# Designing a minibinder against the exodeoxyribonuclease 7 small subunit

The binder covered a long, largely hydrophobic surface on the helices of the exodeoxyribonuclease 7 small subunit from Clostridia, with charged side chains along its edges. The starting design, a 94-residue minibinder, met this surface with helices 1 and 3. All structures and effects described here were computed by structure prediction, and none was measured in the lab.

Target sequence: MPEFSYEKSIKRLEEIISRLEQGDIELEEAVNLFDEGTKLAVSCRKSLEEAKQKITLLKNAGSAESN

Starting binder sequence: NDEDDDDDEEFEIFEEIIEKLEDELEEILKKMGKLMIRVLKKAAKKNPEARKLIRIFPYQGNIGEDLDDIIEALIKKRKILKELIIFIKKKKKN

Predicted complex (target, then binder):
């Protein structure tokens, strides 16, 4: 089972950016890195959405108690 | 009265952290998209077929402000780039 880490994913994205900046990259390699970066972005977004949903649920539970 | 304001303050802190993470991700992804366009422009100097497909890559300034819009644009660009590689390889054979 793959283990997801937001911090490791961001670090990998920064490495991909560094490689794309270097200039002497072949087009096929750049496309492969972009593909990897896009997949990481989807995973990172999903992780942030899950965190936002959890906070919203906790806020709603707190509001109900305050009533 | 209650001290319910402390709970609200805690949730606001967590929300701010998540917003900061979203902003960082947005900047990273916008930069990745711009760098890929730069790579395509360099490839177009070596391969006229890539130049034609760069014009079809019509998403100049199309990376939206929302993270979801940015990611969807990246997914579309990924598909186009894979087609470009296929077209270039076929043209070399001919």
């Amino acid at each position: 089972m793959p283990e997801f880490s937001y911090e490791k994913s961001i670090k990998r994205l920064e490495e991909i950016i560094s490689r794309l900046e270097q200039g002497d990259i072949e087009l096929e390699e750049a496309v492969n890195l972009f593909d990897e970066g896009t997949k990481l972005a989807v995973s990172c977004r999903k992780s942030l959405e899950e965190a936002k949903q959890k906070i919203t649920l906790l806020k709603n539970a707190g509001s109900a108690e305050s009533n | 009265n209650d001290e319910d304001d402390d709970d609200d303050e805690e949730f606001e802190i967590f929300e701010e952290i998540i917003e900061k993470l979203e902003d960082e991700l947005e900047e990273i992804l916008k930069k990745m998209g711009k760098l890929m366009i730069r790579v395509l422009k360099k490839a177009a100097k070596k391969n006229p077929e890539a130049r034609k497909l760069i014009r079809i890559f019509p998403y100049q300034g199309n990376i939206g402000e929302d993270l979801d819009d940015i990611i969807e644009a990246l997914i579309k660009k990924r598909k186009i780039l894979k087609e470009l590689i296929i077209f270039i390889k076929k043209k070399k054979k001919n």

Each candidate was made from the baseline, the best design at that point, and compared with it. Substitutions always refer to the binder.

## Helix 1 and its neighbours on helix 3

The first candidate combined E15D and L74I. Binder E15 lay against target I55 and formed a salt bridge with target K59, while L74 in helix 3 touched target F34. Predicted binding was unchanged, and neither substitution was kept. The shorter aspartate held the salt bridge but lost I55, and the isoleucine reached target T38 as well as F34. Binder L67 also left target R45, so the small gains and losses may have balanced.

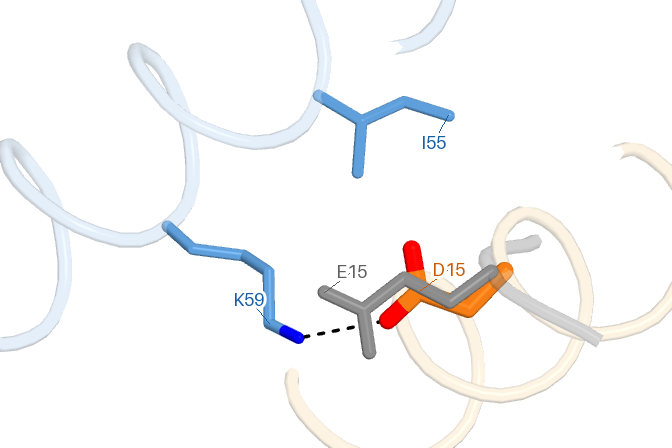
E15D beside target I55 and K59, with the old side chain in gray, the new one in orange and target residues in blue, as in all close-ups. Only one of the repeated predictions is pictured each time, with dashes for its possible hydrogen bonds; the text goes by what most predictions agree on, which may be fewer bonds.

Next came L21M and L40I, both in helix 1. Binder L21 packed against target Y6 and L48 and made a backbone hydrogen bond to Y6, whereas L40 only grazed target L27. The candidate was a comparable predicted binder, so the baseline stood. Both new residues reproduced the old contacts, as might be expected when one hydrophobic side chain replaces another of similar size.

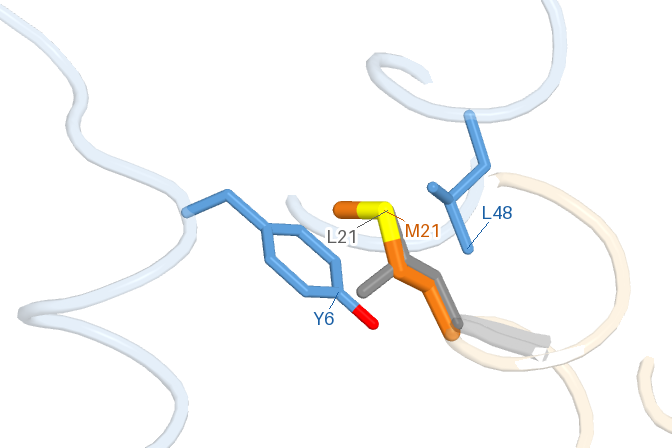
L21M with target Y6 and L48.

F11E and I18V altered the early turns of helix 1, where F11 rested on target L58 and K59, and I18 on target A51, K52 and I55. The pair was predicted neither to improve nor to impair binding and was dropped. The glutamate hardly reached the target, and the valine kept only K52. Losing this much packing without a penalty suggests that this end of the interface contributed little.

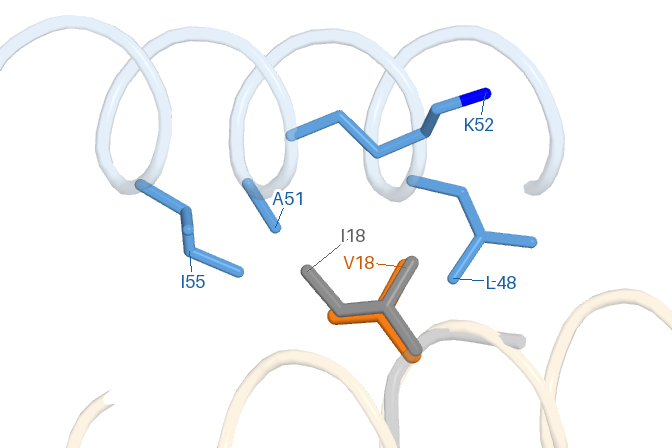
I18V with target L48, A51, K52 and I55.

F11L replaced the same ring over target L58 and K59, this time alongside I88L, at a helix 3 position that just brushed target L27. Predicted binding stayed level, and the baseline was retained. Leucine at 11 covered both partners, so an aromatic ring seemed unnecessary there. Position 88 remained marginal.

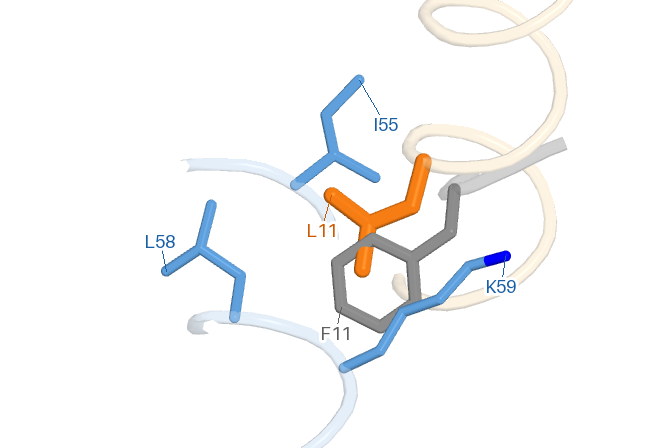
F11L with target I55, L58 and K59.

K31E and L35V sat in the middle of helix 1. Binder K31 touched target I17 and formed a salt bridge with target E21, and binder L35 contacted target I17, L20 and E21. The candidate was predicted to bind about as well and was set aside. The new glutamate put like charges together, and the valine lost I17, as did binder I28. However, binder R38 now paired with target E21 and binder M32 reached I17, which may have compensated.

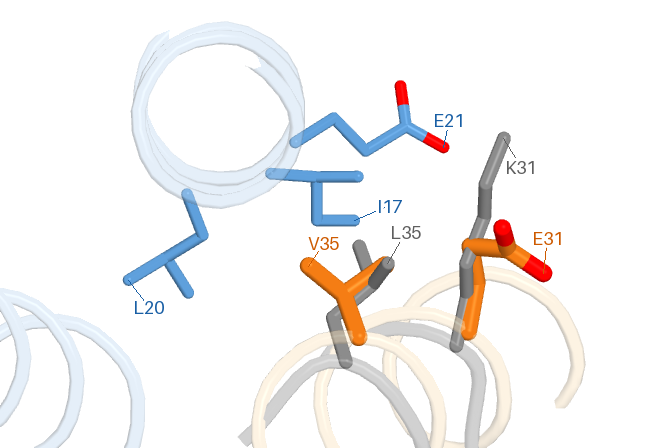
L35V and K31E with target I17, L20 and E21.

## The patches around target Y6 and F34

L21A was paired with R78N. Binder L21 had contacted target Y6 and L48, while R78 in helix 3 lay across target F34, D35 and T38, with a salt bridge to D35. Predicted binding was stronger, and this candidate became the baseline. The alanine lost L48 but kept its packing and backbone hydrogen bond with Y6. The asparagine retained the arginine's partners and hydrogen-bonded to D35. Smaller side chains may have let the helices settle more comfortably, but neither substitution was tested alone, so the credit could not be assigned.

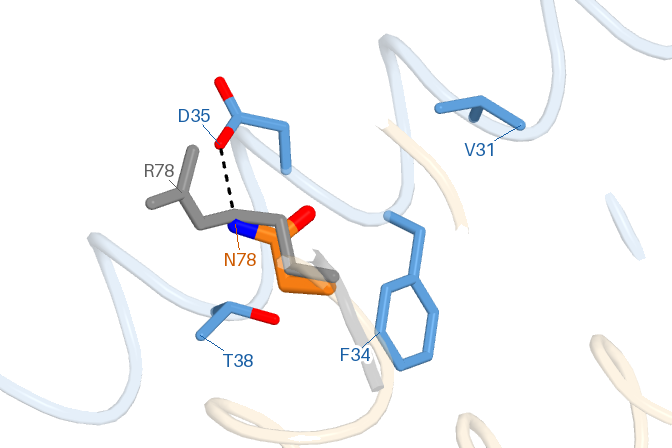
R78N with target V31, F34, D35 and T38.

M36I and A43V introduced branched side chains late in helix 1. Binder M36 had packed against target A30, V31 and F34, and A43 against target L27. Predicted binding did not shift, and both were discarded. The isoleucine gave up V31 and the valine stayed on L27, so hydrophobic cover was largely preserved.

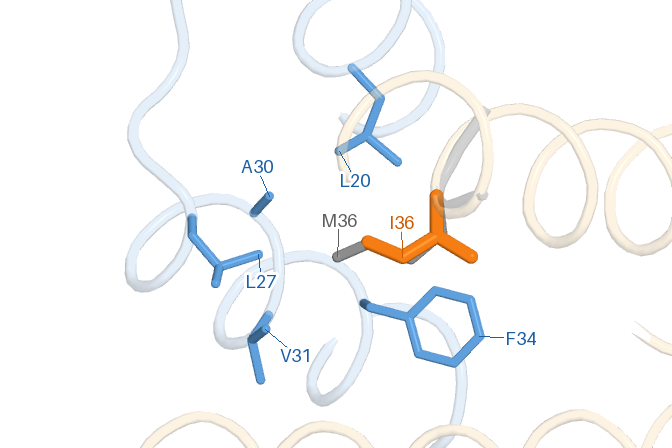
M36I with target L20, L27, A30, V31 and F34.

The following candidate carried F14M, at a residue touching target I55, and K77R, at one that had lain against target F34 in the starting design. It was an equivalent predicted binder and was not adopted. The methionine sat on I55 and the arginine on F34, each probably preserving enough of the old residue's character.

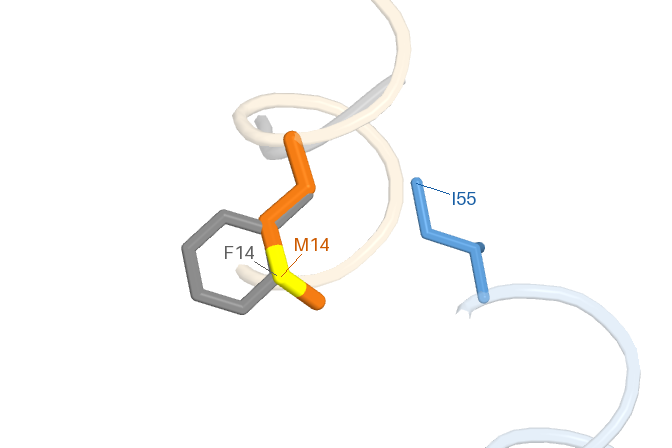
F14M with target I55.

F11Y added a hydroxyl to the ring on target L58 and K59, and N78H replaced the asparagine that contacted target F34, D35 and T38. Predicted binding was far weaker, and the baseline held. The tyrosine added target I55 to its contacts. The histidine still hydrogen-bonded to target D35 but lost T38, and binder K82 lost its salt bridge to D35. Because position 11 had tolerated very different residues, histidine is the likelier cause: a rigid ring may fit poorly where a small amide or a flexible arginine could sit. The pairing left this unproven.

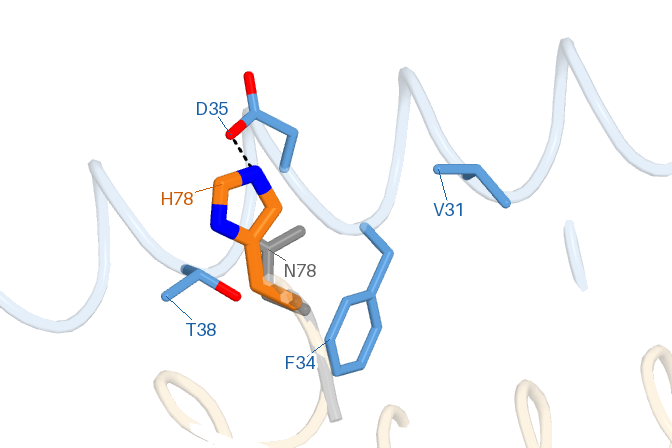
N78H with target V31, F34, D35 and T38.

## The middle and far end of the interface

K42Q, made alone, changed a lysine late in helix 1 that only skimmed the target's loop residue G23. It had no appreciable effect on predicted binding and was not kept. The glutamine made no stable target contact, suggesting that little depended on this position.

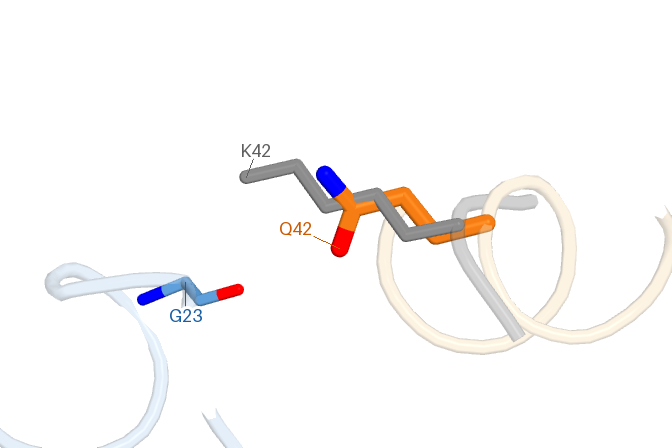
K42Q near target G23.

L74M lengthened a helix 3 side chain that rested on target F34. The candidate was predicted to bind on a par with the baseline, which stayed in place. Like isoleucine earlier, methionine reached both F34 and T38 of the target, so the added contact apparently brought no benefit.

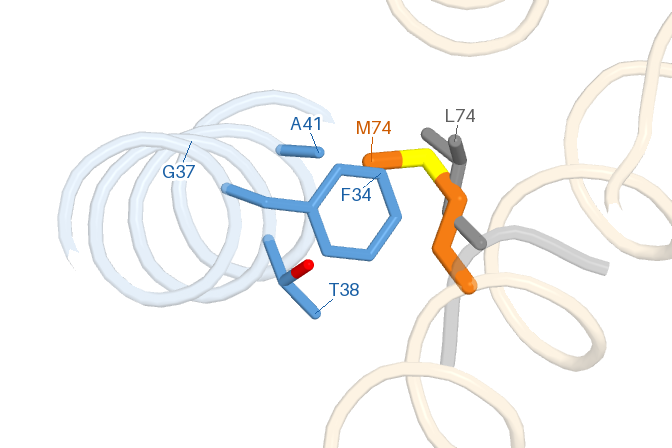
L74M with target F34, G37, T38 and A41.

L74M, at that same F34 contact, was then combined with L35D, which replaced the leucine lying on target I17, L20 and E21. Predicted binding was again similar, and neither was carried forward. The methionine behaved as before. The binder's new aspartate kept only the packing on L20 and sat close to the like-charged target E21. A penalty would have been reasonable, and the contacts did not explain its absence.

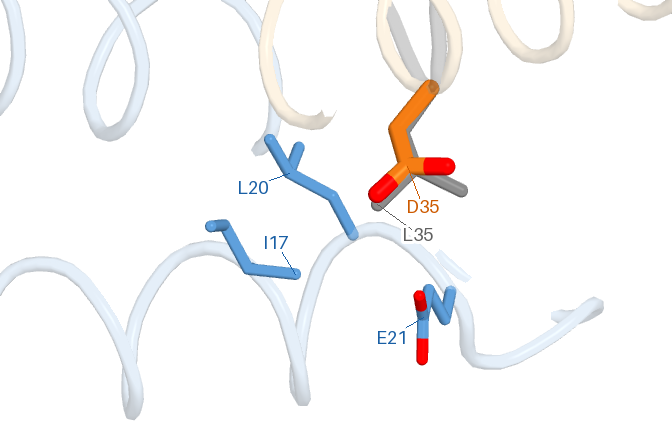
L35D with target I17, L20 and E21.

F14L and K31Q changed the ring on target I55 and the lysine that touched target I17 and paired with target E21. The candidate was neither a better nor a poorer predicted binder and was dropped. The leucine kept I55, and the glutamine kept I17 without a salt bridge. Together with K31E, this suggested that the charge at 31 was dispensable.

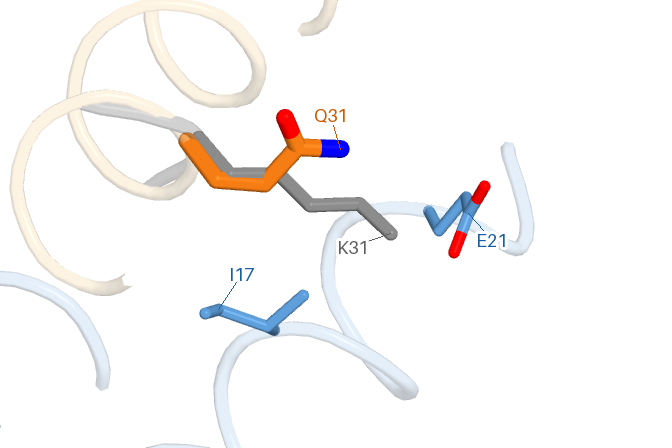
K31Q with target I17 and E21.

## The centre of the interface and its charged rim

G33W put the largest side chain in place of a helix 1 glycine that had scarcely touched target F34. It was predicted to improve binding and joined L21A and R78N in the baseline. The tryptophan packed against F34, and as the only substitution it could take the credit. It probably filled open space with a broad aromatic surface, and replacing glycine may also have steadied the helix.

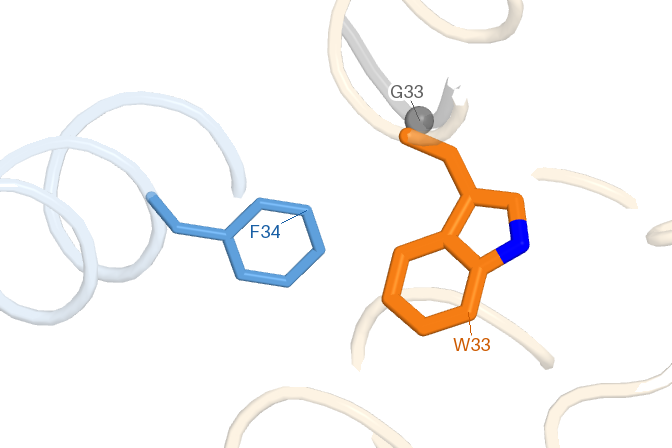
G33W with target F34.

F14A trimmed the ring on target I55, while K82L replaced a helix 3 lysine that formed a salt bridge with target D35 and lay near the like-charged target K39. Predicted binding held steady, so the baseline remained. The alanine still touched I55, and the leucine packed on D35. Losing an attraction and a repulsion together may have left little net change.

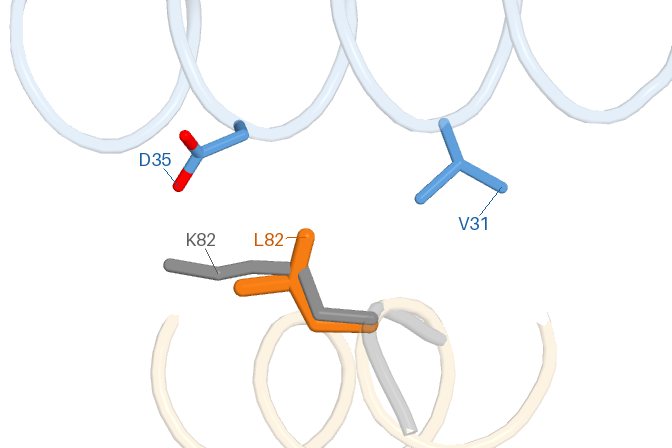
K82L with target V31 and D35.

L25K and K77L were tested together. Binder L25 packed against target C44, and K77 by now made only glancing contact with target F34. The candidate was predicted to bind far worse and was rejected. The new lysine touched target Y6 and C44, and the leucine packed on F34. Meanwhile binder W33 lost F34, and binder E22 lost target L48. Placing a charge in a hydrophobic site at 25 is a plausible cause, but the leucine at 77 may also have displaced the tryptophan, and the two effects were not separated.

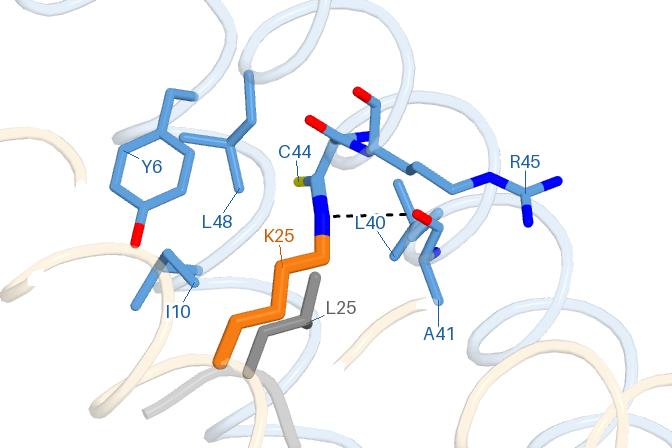
L25K with target Y6, I10, L40, A41, C44, R45 and L48.

K42E reversed the charge of a lysine that, in this baseline, hydrogen-bonded to the backbone of target G23. Predicted binding was essentially the same, and the lysine stayed. The glutamate had no lasting target contact, and binder V39 lost target L27. As with glutamine, the result suggested that this loop contact was optional.

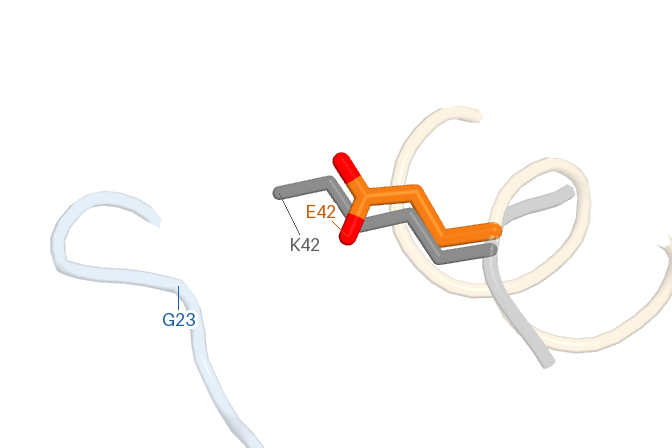
K42E near target G23.

## The final design and the target's preferences

The best design carried L21A, G33W and R78N. It was a far better predicted binder than the starting design, and its interface was modelled with confidence.

Final binder sequence: NDEDDDDDEEFEIFEEIIEKAEDELEEILKKMWKLMIRVLKKAAKKNPEARKLIRIFPYQGNIGEDLDDIIEALIKKNKILKELIIFIKKKKKN

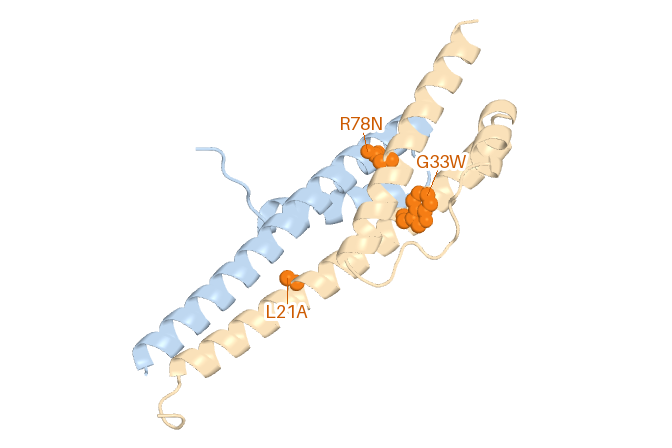
The final complex, with the target in pale blue, the binder in pale orange and the side chains that differ from the start as orange spheres.

The predictions favored hydrophobic enclosure of target F34 by binder M32, W33, M36, L74 and L81, with a large aromatic residue at 33 the only gain traced to a single substitution. They also favored alanine at 21, against target Y6, together with asparagine at 78, hydrogen-bonded to target D35. Binder L25, I28 and L29 continued the hydrophobic strip over target C44, I10, L13, I17 and A41. Salt bridges from binder E22, D68 and K89 to target K52, R45 and E28 lined the edges, although these residues, like I28 and L29, were never varied.

Positions 14, 31, 35, 42, 74 and 82 accepted the alternatives tried without a predicted gain, and position 11 tolerated leucine and glutamate. The combinations to avoid were F11Y with N78H and L25K with K77L. By inference, the predictions favor keeping rings out of position 78, keeping position 25 hydrophobic, and leaving binder W33 room to rest on target F34.